# Nanobody variants against an anti-anti-sigma factor from Asanoa ferruginea

Target, an anti-anti-sigma factor from Asanoa ferruginea: MAYAAGGNGRISISGDLGASSHLSIAVHRGPSTARVVAIGEVDTNSAEQLGAAVSGVLGGPPTALTIDVAGVTFLDTAGIFVLVRAHIFATDQGSTATVVNCQPPVRRVLEIAGIFLLLTDQ

Starting nanobody (VHH), numbered sequentially along the chain: QVQLVESGGGLVQAGGSLRLSCAASGSIFSTAFIGWYRQAPGKQRDFLAVINPGGDAEYADSVKGRFTISRDNAKNTAYLQMNSLKVEDTAVYYCAALVSLGGNTAYWGQGTQVTVSS

The predicted pose of the binder on its target:
């Protein structure tokens, strides 16, 4: 159920759970490929939105999924775990899930977590 | 190479508890992310929990507060403590390891059956 809220919270008119201050997701599908484009901040409040988009792609036939984070300005532990979960799940499905276009702040977060090379297929 | 072996599954009454183990071969366990998943017949494999090398964990909403993932790096073993079990938790439970060694690799165990009876 979507809420619009005022006061010291954010105001949003939306039908989606996991509304964040500014995370937008676009999904582009091909026959055996897909691209999930994320723009904004991936945090505890928005990570489920990204996770749902990725799960929707990976739940079908084997797919080479690209997760494009060129527009991602912030990534916390919740975001890291979404990316890790996606990578793990892809291997069960015979798919791949590769993170691309990490900007310096996101790259540094993934490097500190020890998974940058793994997730970016470097 | 990493091999994972799950154990601890079995038959348990609803409301009961069960602890699953995931024993890993190889010295790289301490740097791995470890996940637990489950699969009921005819359903897609579901994410349950994941833990990083430092012990931080994340859970699926469906199991938060009932399941706890943990790890003992000295024993190359991860655990899933499952409390307040429901019939809907009946499934084959799998562990997976994501390691940062050459190539794209999640390693999966063979699975252990958990059956929750009412």
């Amino acid at each position: 159920m979507a809420y619009a809220a005022g006061g010291n919270g954010r105001i949003s008119i939306s039908g989606d759970l996991g509304a964040s201050s500014h995370l937008s997701i676009a999904v582009h599908r091909g026959p055996s490929t897909a691209r999930v484009v994320a723009i904004g901040e991936v945090d505890t409040n928005s990570a489920e939105q990204l996770g749902a988009a990725v799960s929707g792609v990976l739940g079908g036939p084997p797919t080479a999924l690209t997760i494009d984070v060129a527009g991602v300005t912030f990534l916390d532990t919740a975001g890291i775990f979404v990316l890790v979960r996606a990578h793990i799940f892809a291997t069960d499905q015979g798919s791949t899930a590769t993170v691309v276009n990490c900007q310096p702040p996101v790259r540094r977060v993934l490097e500190i977590a020890g998974i940058f090379l793994l997730l970016t297929d470097q | 190479q990493v091999q994972l072996v799950e154990s601890g599954g079995g038959l348990v009454q609803a409301g009961g508890s069960l602890r699953l183990s995931c024993a890993a071969s190889g010295s790289i366990f301490s740097t791995a992310f470890i996940g637990w998943y489950r699969q009921a017949p005819g359903k897609q494999r579901d994410f349950l929990a994941v833990i990083n090398p430092g012990g931080d964990a994340e859970y699926a909403d469906s199991v938060k507060g009932r399941f706890t993932i943990s790890r003992d790096n000295a024993k190359n073993t991860a655990y899933l403590q499952m409390n307040s079990l429901k019939v809907e938790d009946t499934a084959v439970y799998y562990c997976a390891a994501l390691v940062s060694l050459g190539g794209n690799t999640a390693y999966w165990g063979q699975g252990t059956q958990v059956t929750v009876s009412s």

All structures and binding effects described here were computed, and none was measured in the laboratory.

## The CDR3 and CDR2 contacts

The complex between the target and the Leu98 to Ser variant was predicted to be less tight than that of the starting nanobody, the initial working design. In CDR3, Leu98 had packed against target His87, Ile88 and Leu118, whereas the variant could not be placed reliably. A small polar serine probably left this largely hydrophobic patch uncovered.

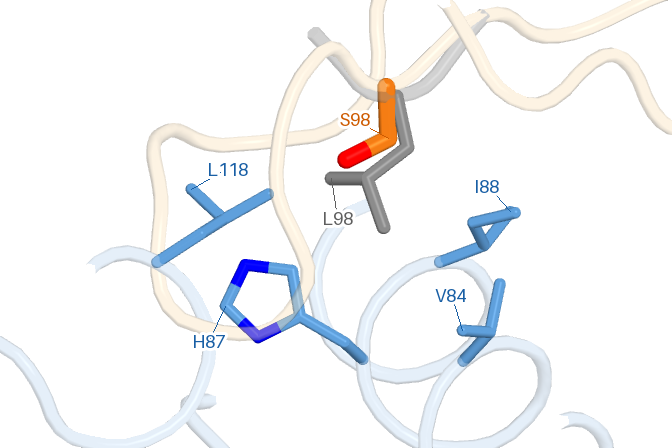
Leu98 to Ser overlaid on the earlier pose, with the old side chain gray, the new one orange and target Val84, His87, Ile88 and Leu118 blue. Dashes in these pictures mark polar contacts in a single prediction; only those that persist from model to model count as bonds in the text.

Changing binder Val99 to Pro gave a poorer predicted binder than the working design. Val99 had only grazed target Leu118, so lost packing hardly explained the variant's uncertain placement. Proline may instead have distorted the backbone next to Leu98.

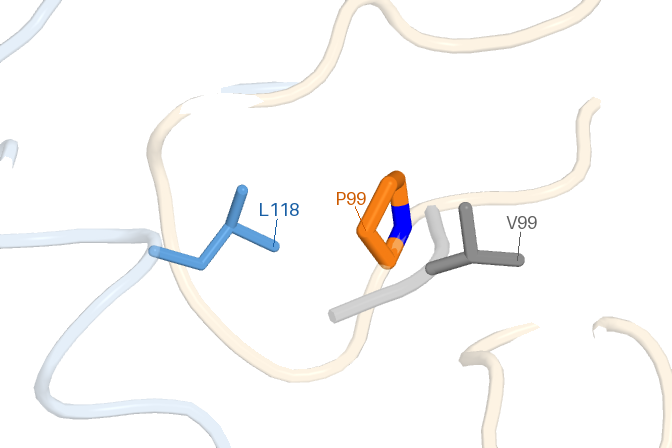
Val99 to Pro overlaid on the earlier pose, with target Leu118.

By the model's reckoning, the Glu58 to Trp variant was a weaker binder than the working design. Glu58, in CDR2, had rested against target Phe81, and no dependable binding mode emerged with tryptophan. Although two aromatic rings can pack well, the indole may have been too bulky here.

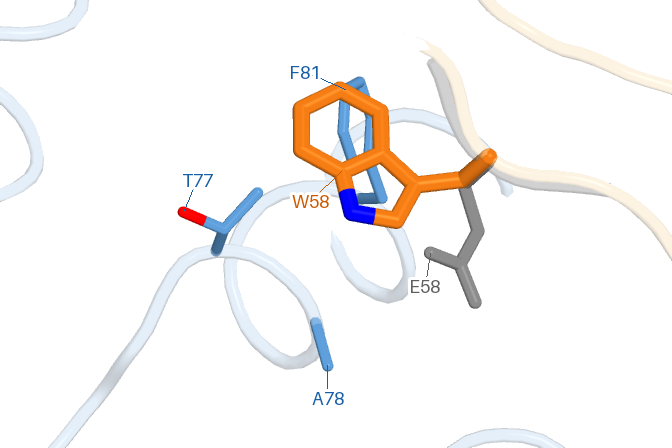
Glu58 to Trp overlaid on the earlier pose, with target Thr77, Ala78 and Phe81.

The variant combining Ala57 to Arg with Leu98 to Lys was predicted to bind less tightly than the working design. Ala57 had made marginal contact with target Phe81, and Leu98 had covered His87, Ile88 and Leu118. The new complex was poorly defined. Burying a charge at position 98 was a plausible cost, but the two changes were not separated.

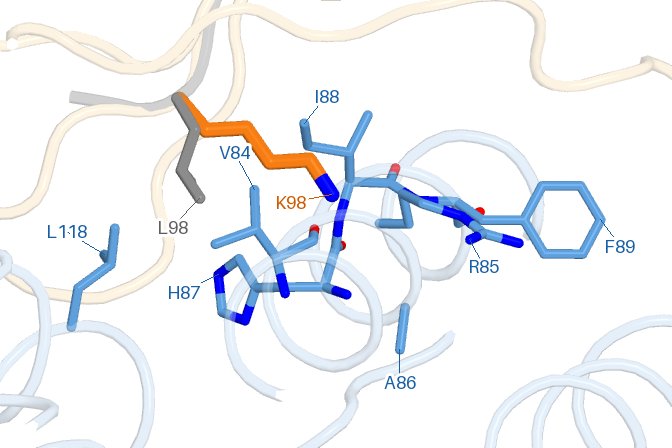
Leu98 to Lys overlaid on the earlier pose, with target residues including His87, Ile88 and Leu118.

Asn52 to Ile in CDR2 was expected to make a poorer binder than the working design. Asn52 had lain against target Phe81, and the variant had no convincing pose. Greater hydrophobicity was apparently not enough, perhaps because the branched side chain fitted badly.

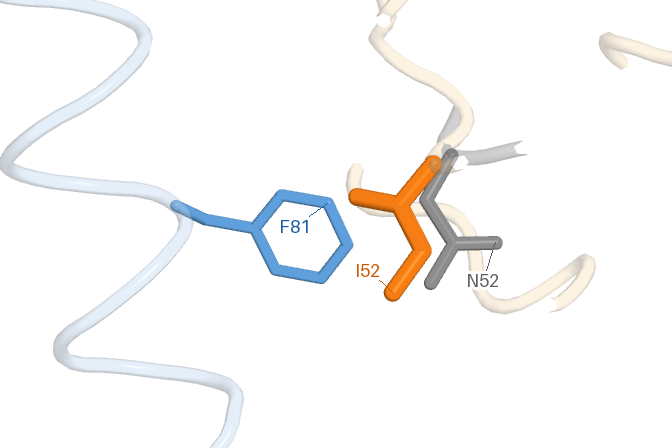
Asn52 to Ile, with target Phe81.

The model judged the Ala106 to Met variant a weaker binder than the working design. Ala106, in CDR3, had sat against target Thr91, where a long side chain may have lacked room. The methionine's contacts could not be assigned with confidence.

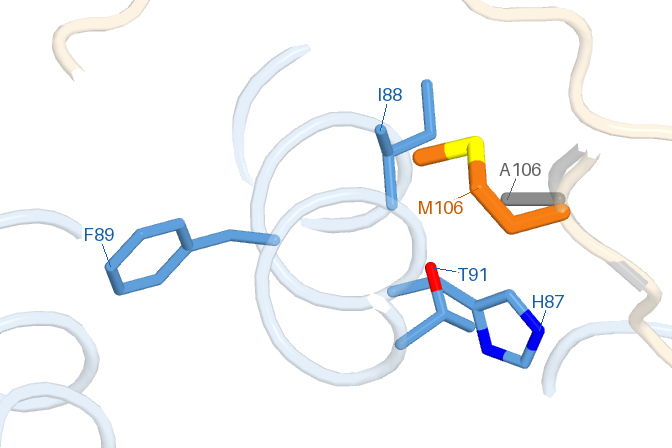
Ala106 to Met overlaid on the earlier pose, with target His87, Ile88, Phe89 and Thr91.

The complex with the Asn104 to Asp variant was computed to be less tight than that of the working design. Binder Asn104 had made no persistent contact with the target, and the variant's pose was unresolved, so the contacts offered no explanation.

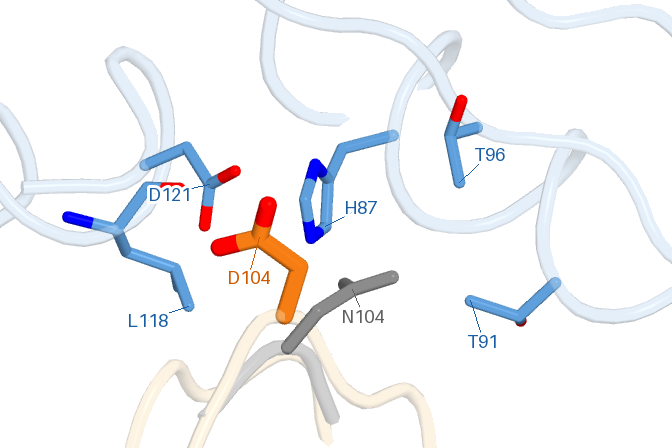
Asn104 to Asp overlaid on the earlier pose, with target residues including His87, Leu118 and Asp121.

## The hydrophobic face around target Phe81 and Val84

Phe33 to Ser together with Leu98 to Arg gave a poorer predicted binder than the working design. Phe33, in CDR1, had packed against target Phe81, Val84 and Ile115, and Leu98 against the neighboring patch. With both hydrophobic side chains replaced, no reliable pose was found, and either change could have been responsible.

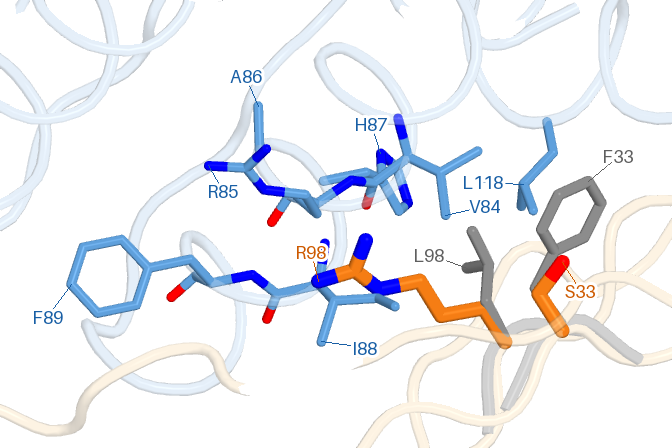
Leu98 to Arg and Phe33 to Ser overlaid on the earlier pose, with target residues including Val84, His87, Ile88 and Leu118.

By the model's reckoning, the Val50 to Met variant was a far stronger binder than the working design. In CDR2, Val50 had reached only target Phe81, whereas Met50 also packed against Val84 and Arg85, and the nanobody shifted on the target. The longer, flexible side chain probably filled space along the helix that valine could not reach. This variant became the working design.

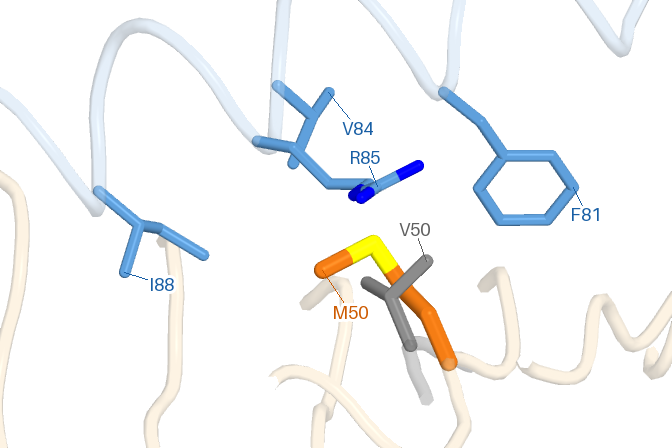
Val50 to Met, with target Phe81, Val84, Arg85 and Ile88.

The variant carrying Asp56 to Trp and Thr105 to Leu was predicted to bind less tightly than the Met50 working design. Binder Asp56 had packed against target Thr77, while Thr105 had hydrogen-bonded to His87 and contacted Leu118. The variant adopted a different pose, in which Trp56 only brushed Phe81 and Leu105 had no lasting partner. The added hydrophobic bulk thus did not replace the lost contacts.

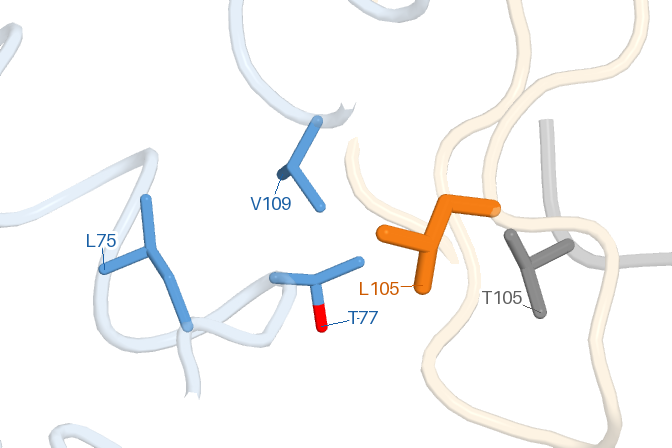
Thr105 to Leu, with the earlier binder overlaid on the new pose, near target Leu75, Thr77 and Val109.

Leu98 to Lys with Thr105 to Arg was expected to make a much poorer binder than the working design. Leu98 now touched target Val84 as well as His87, Ile88 and Leu118, and Thr105 adjoined the same patch. The variant could not be positioned confidently. Two long, positive side chains probably suited this surface badly, though their separate effects were unknown.

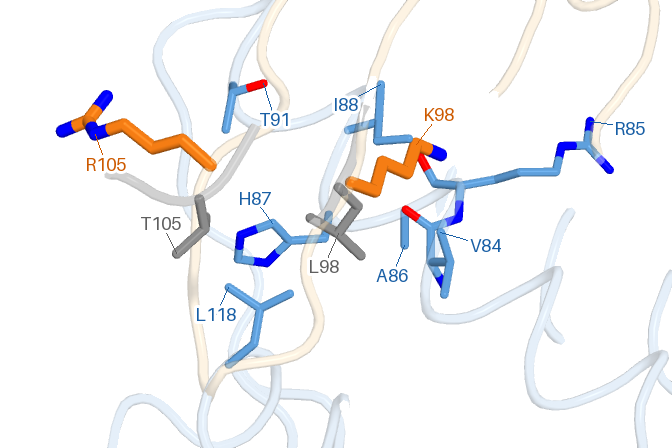
Leu98 to Lys and Thr105 to Arg overlaid on the earlier pose, with target residues including Val84, His87, Ile88 and Leu118.

The model rated the variant with Phe33 to Gln and Ala106 to Asp a far weaker binder than the working design. Phe33 had contacted target Ile80, Phe81, Val84 and Ile115, and Ala106 had contacted Ile88 and Thr91. No credible pose remained, plausibly because polar groups replaced nonpolar packing at both sites.

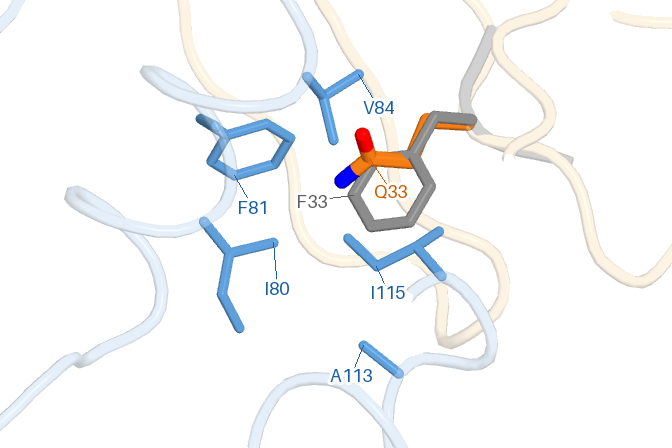
Phe33 to Gln overlaid on the earlier pose, with target Ile80, Phe81, Val84, Ala113 and Ile115.

## The rim at target Arg85 and Thr91

The complex with the Glu58 to Asp variant was predicted to be tighter than that of the working design. In the Met50 background, both acids packed against target Phe81 and formed a salt bridge with Arg85, so the contacts alone did not explain the gain. The shorter side chain may have fitted better or lost less freedom on binding. Asp58 was carried forward.

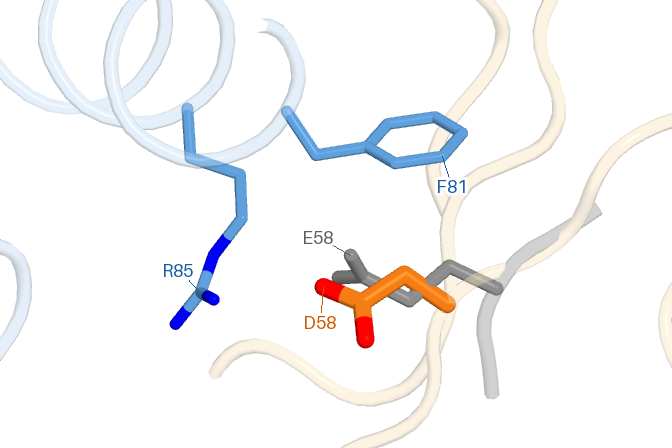
Glu58 to Asp, with target Phe81 and Arg85.

Asn104 to Ile with Thr105 to Asn gave a poorer predicted binder than the working design. Position 104 lacked a stable target contact before and after. Thr105 by now only skimmed target Leu118, as did Asn105. Elsewhere, the hydrogen bond from binder Trp108 to target Thr91 disappeared, suggesting an indirect effect through the loop.

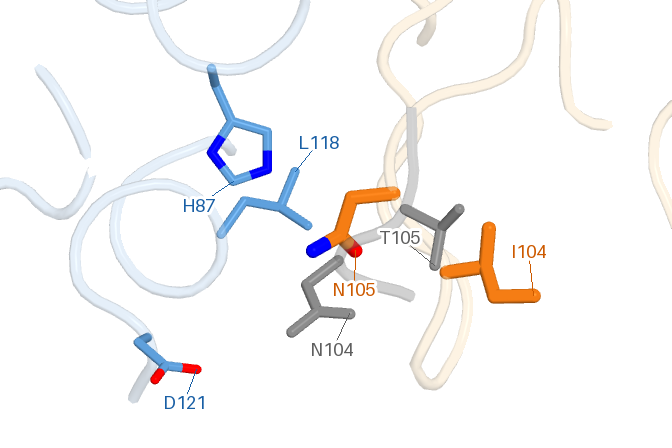
Thr105 to Asn and Asn104 to Ile, with target His87, Leu118 and Asp121.

By the model's reckoning, the variant with Ala57 to Thr and Ala106 to Pro was a stronger binder than the working design. Position 57 remained at the fringe of target Phe81. Ala106 had packed only against Thr91 in this background, whereas Pro106 also reached Ile88. The compact ring may have improved packing and stiffened CDR3, but neither change was tested alone. The gain came despite losing Trp108's hydrogen bond to target Thr91 and binder Arg45's packing against target Asp92. Both changes were retained.

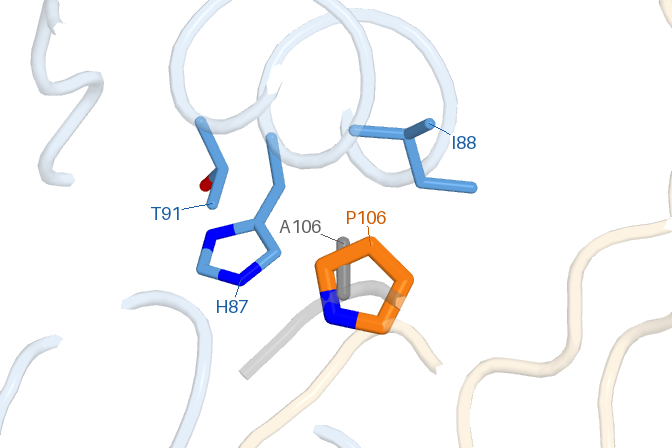
Ala106 to Pro, with target His87, Ile88 and Thr91.

The Asp58 to Asn variant was predicted to bind about as tightly as the working design. Asn58 kept the contact with target Phe81 and exchanged the salt bridge to Arg85 for a hydrogen bond. A short polar side chain therefore seemed to matter more than charge. The working design kept Asp58.

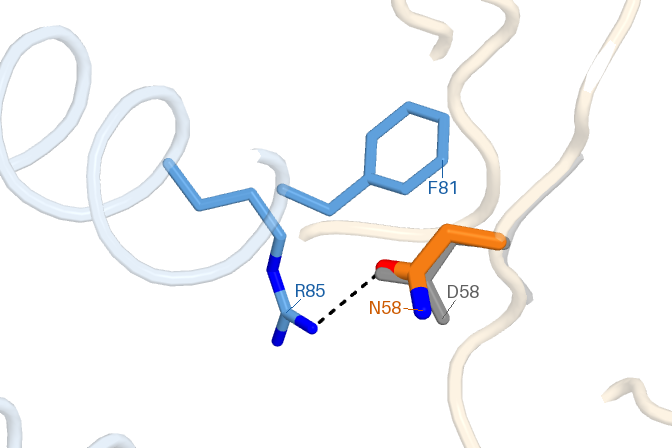
Asp58 to Asn, with target Phe81 and Arg85.

## The interface as a whole

The best design combined Val50 to Met, Ala57 to Thr, Glu58 to Asp and Ala106 to Pro. It had a confidently modelled interface and was predicted to bind far better than the starting nanobody.

Its sequence was: QVQLVESGGGLVQAGGSLRLSCAASGSIFSTAFIGWYRQAPGKQRDFLAMINPGGDTDYADSVKGRFTISRDNAKNTAYLQMNSLKVEDTAVYYCAALVSLGGNTPYWGQGTQVTVSS

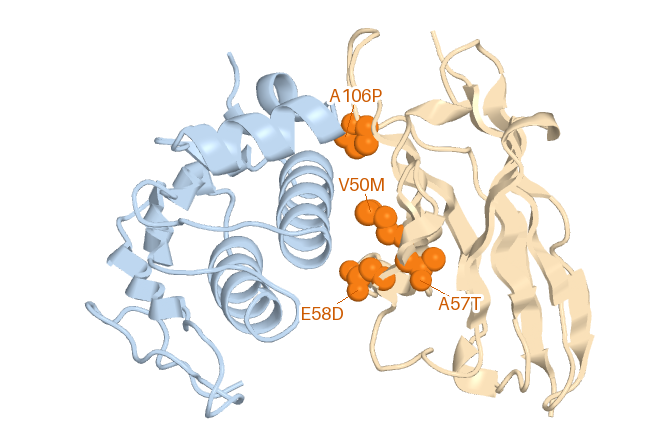
The whole final complex, with the target pale blue, the binder pale orange and side chains that differ from the start as orange spheres.

The predictions favored hydrophobic coverage of the target helix from Ile80 to Ile88 and of nearby Ile115 and Leu118. Binder Phe33, Met50 and Leu98 formed this core, with the evidence for Phe33 coming from contacts and paired changes. The rim favored a short polar residue, Asp or Asn, at position 58 facing target Arg85, and probably a compact nonpolar one at 106 against Ile88 and Thr91.

The framework contributed untested contacts: Tyr37 and Trp108 against target Ile88, Phe47 against Arg85, and a salt bridge from Arg45 to Asp92. Binder Asp61 lay near target Glu48, a possible repulsion that was also unexplored.

The predictions argued against polar or charged replacements at 33 and 98, Ile at 52, Trp at 58, Pro at 99, Met at 106 and every variant tried at 104 or 105. Extra hydrophobic bulk was favored where it appeared to fill available space, as at position 50, and not as a general rule.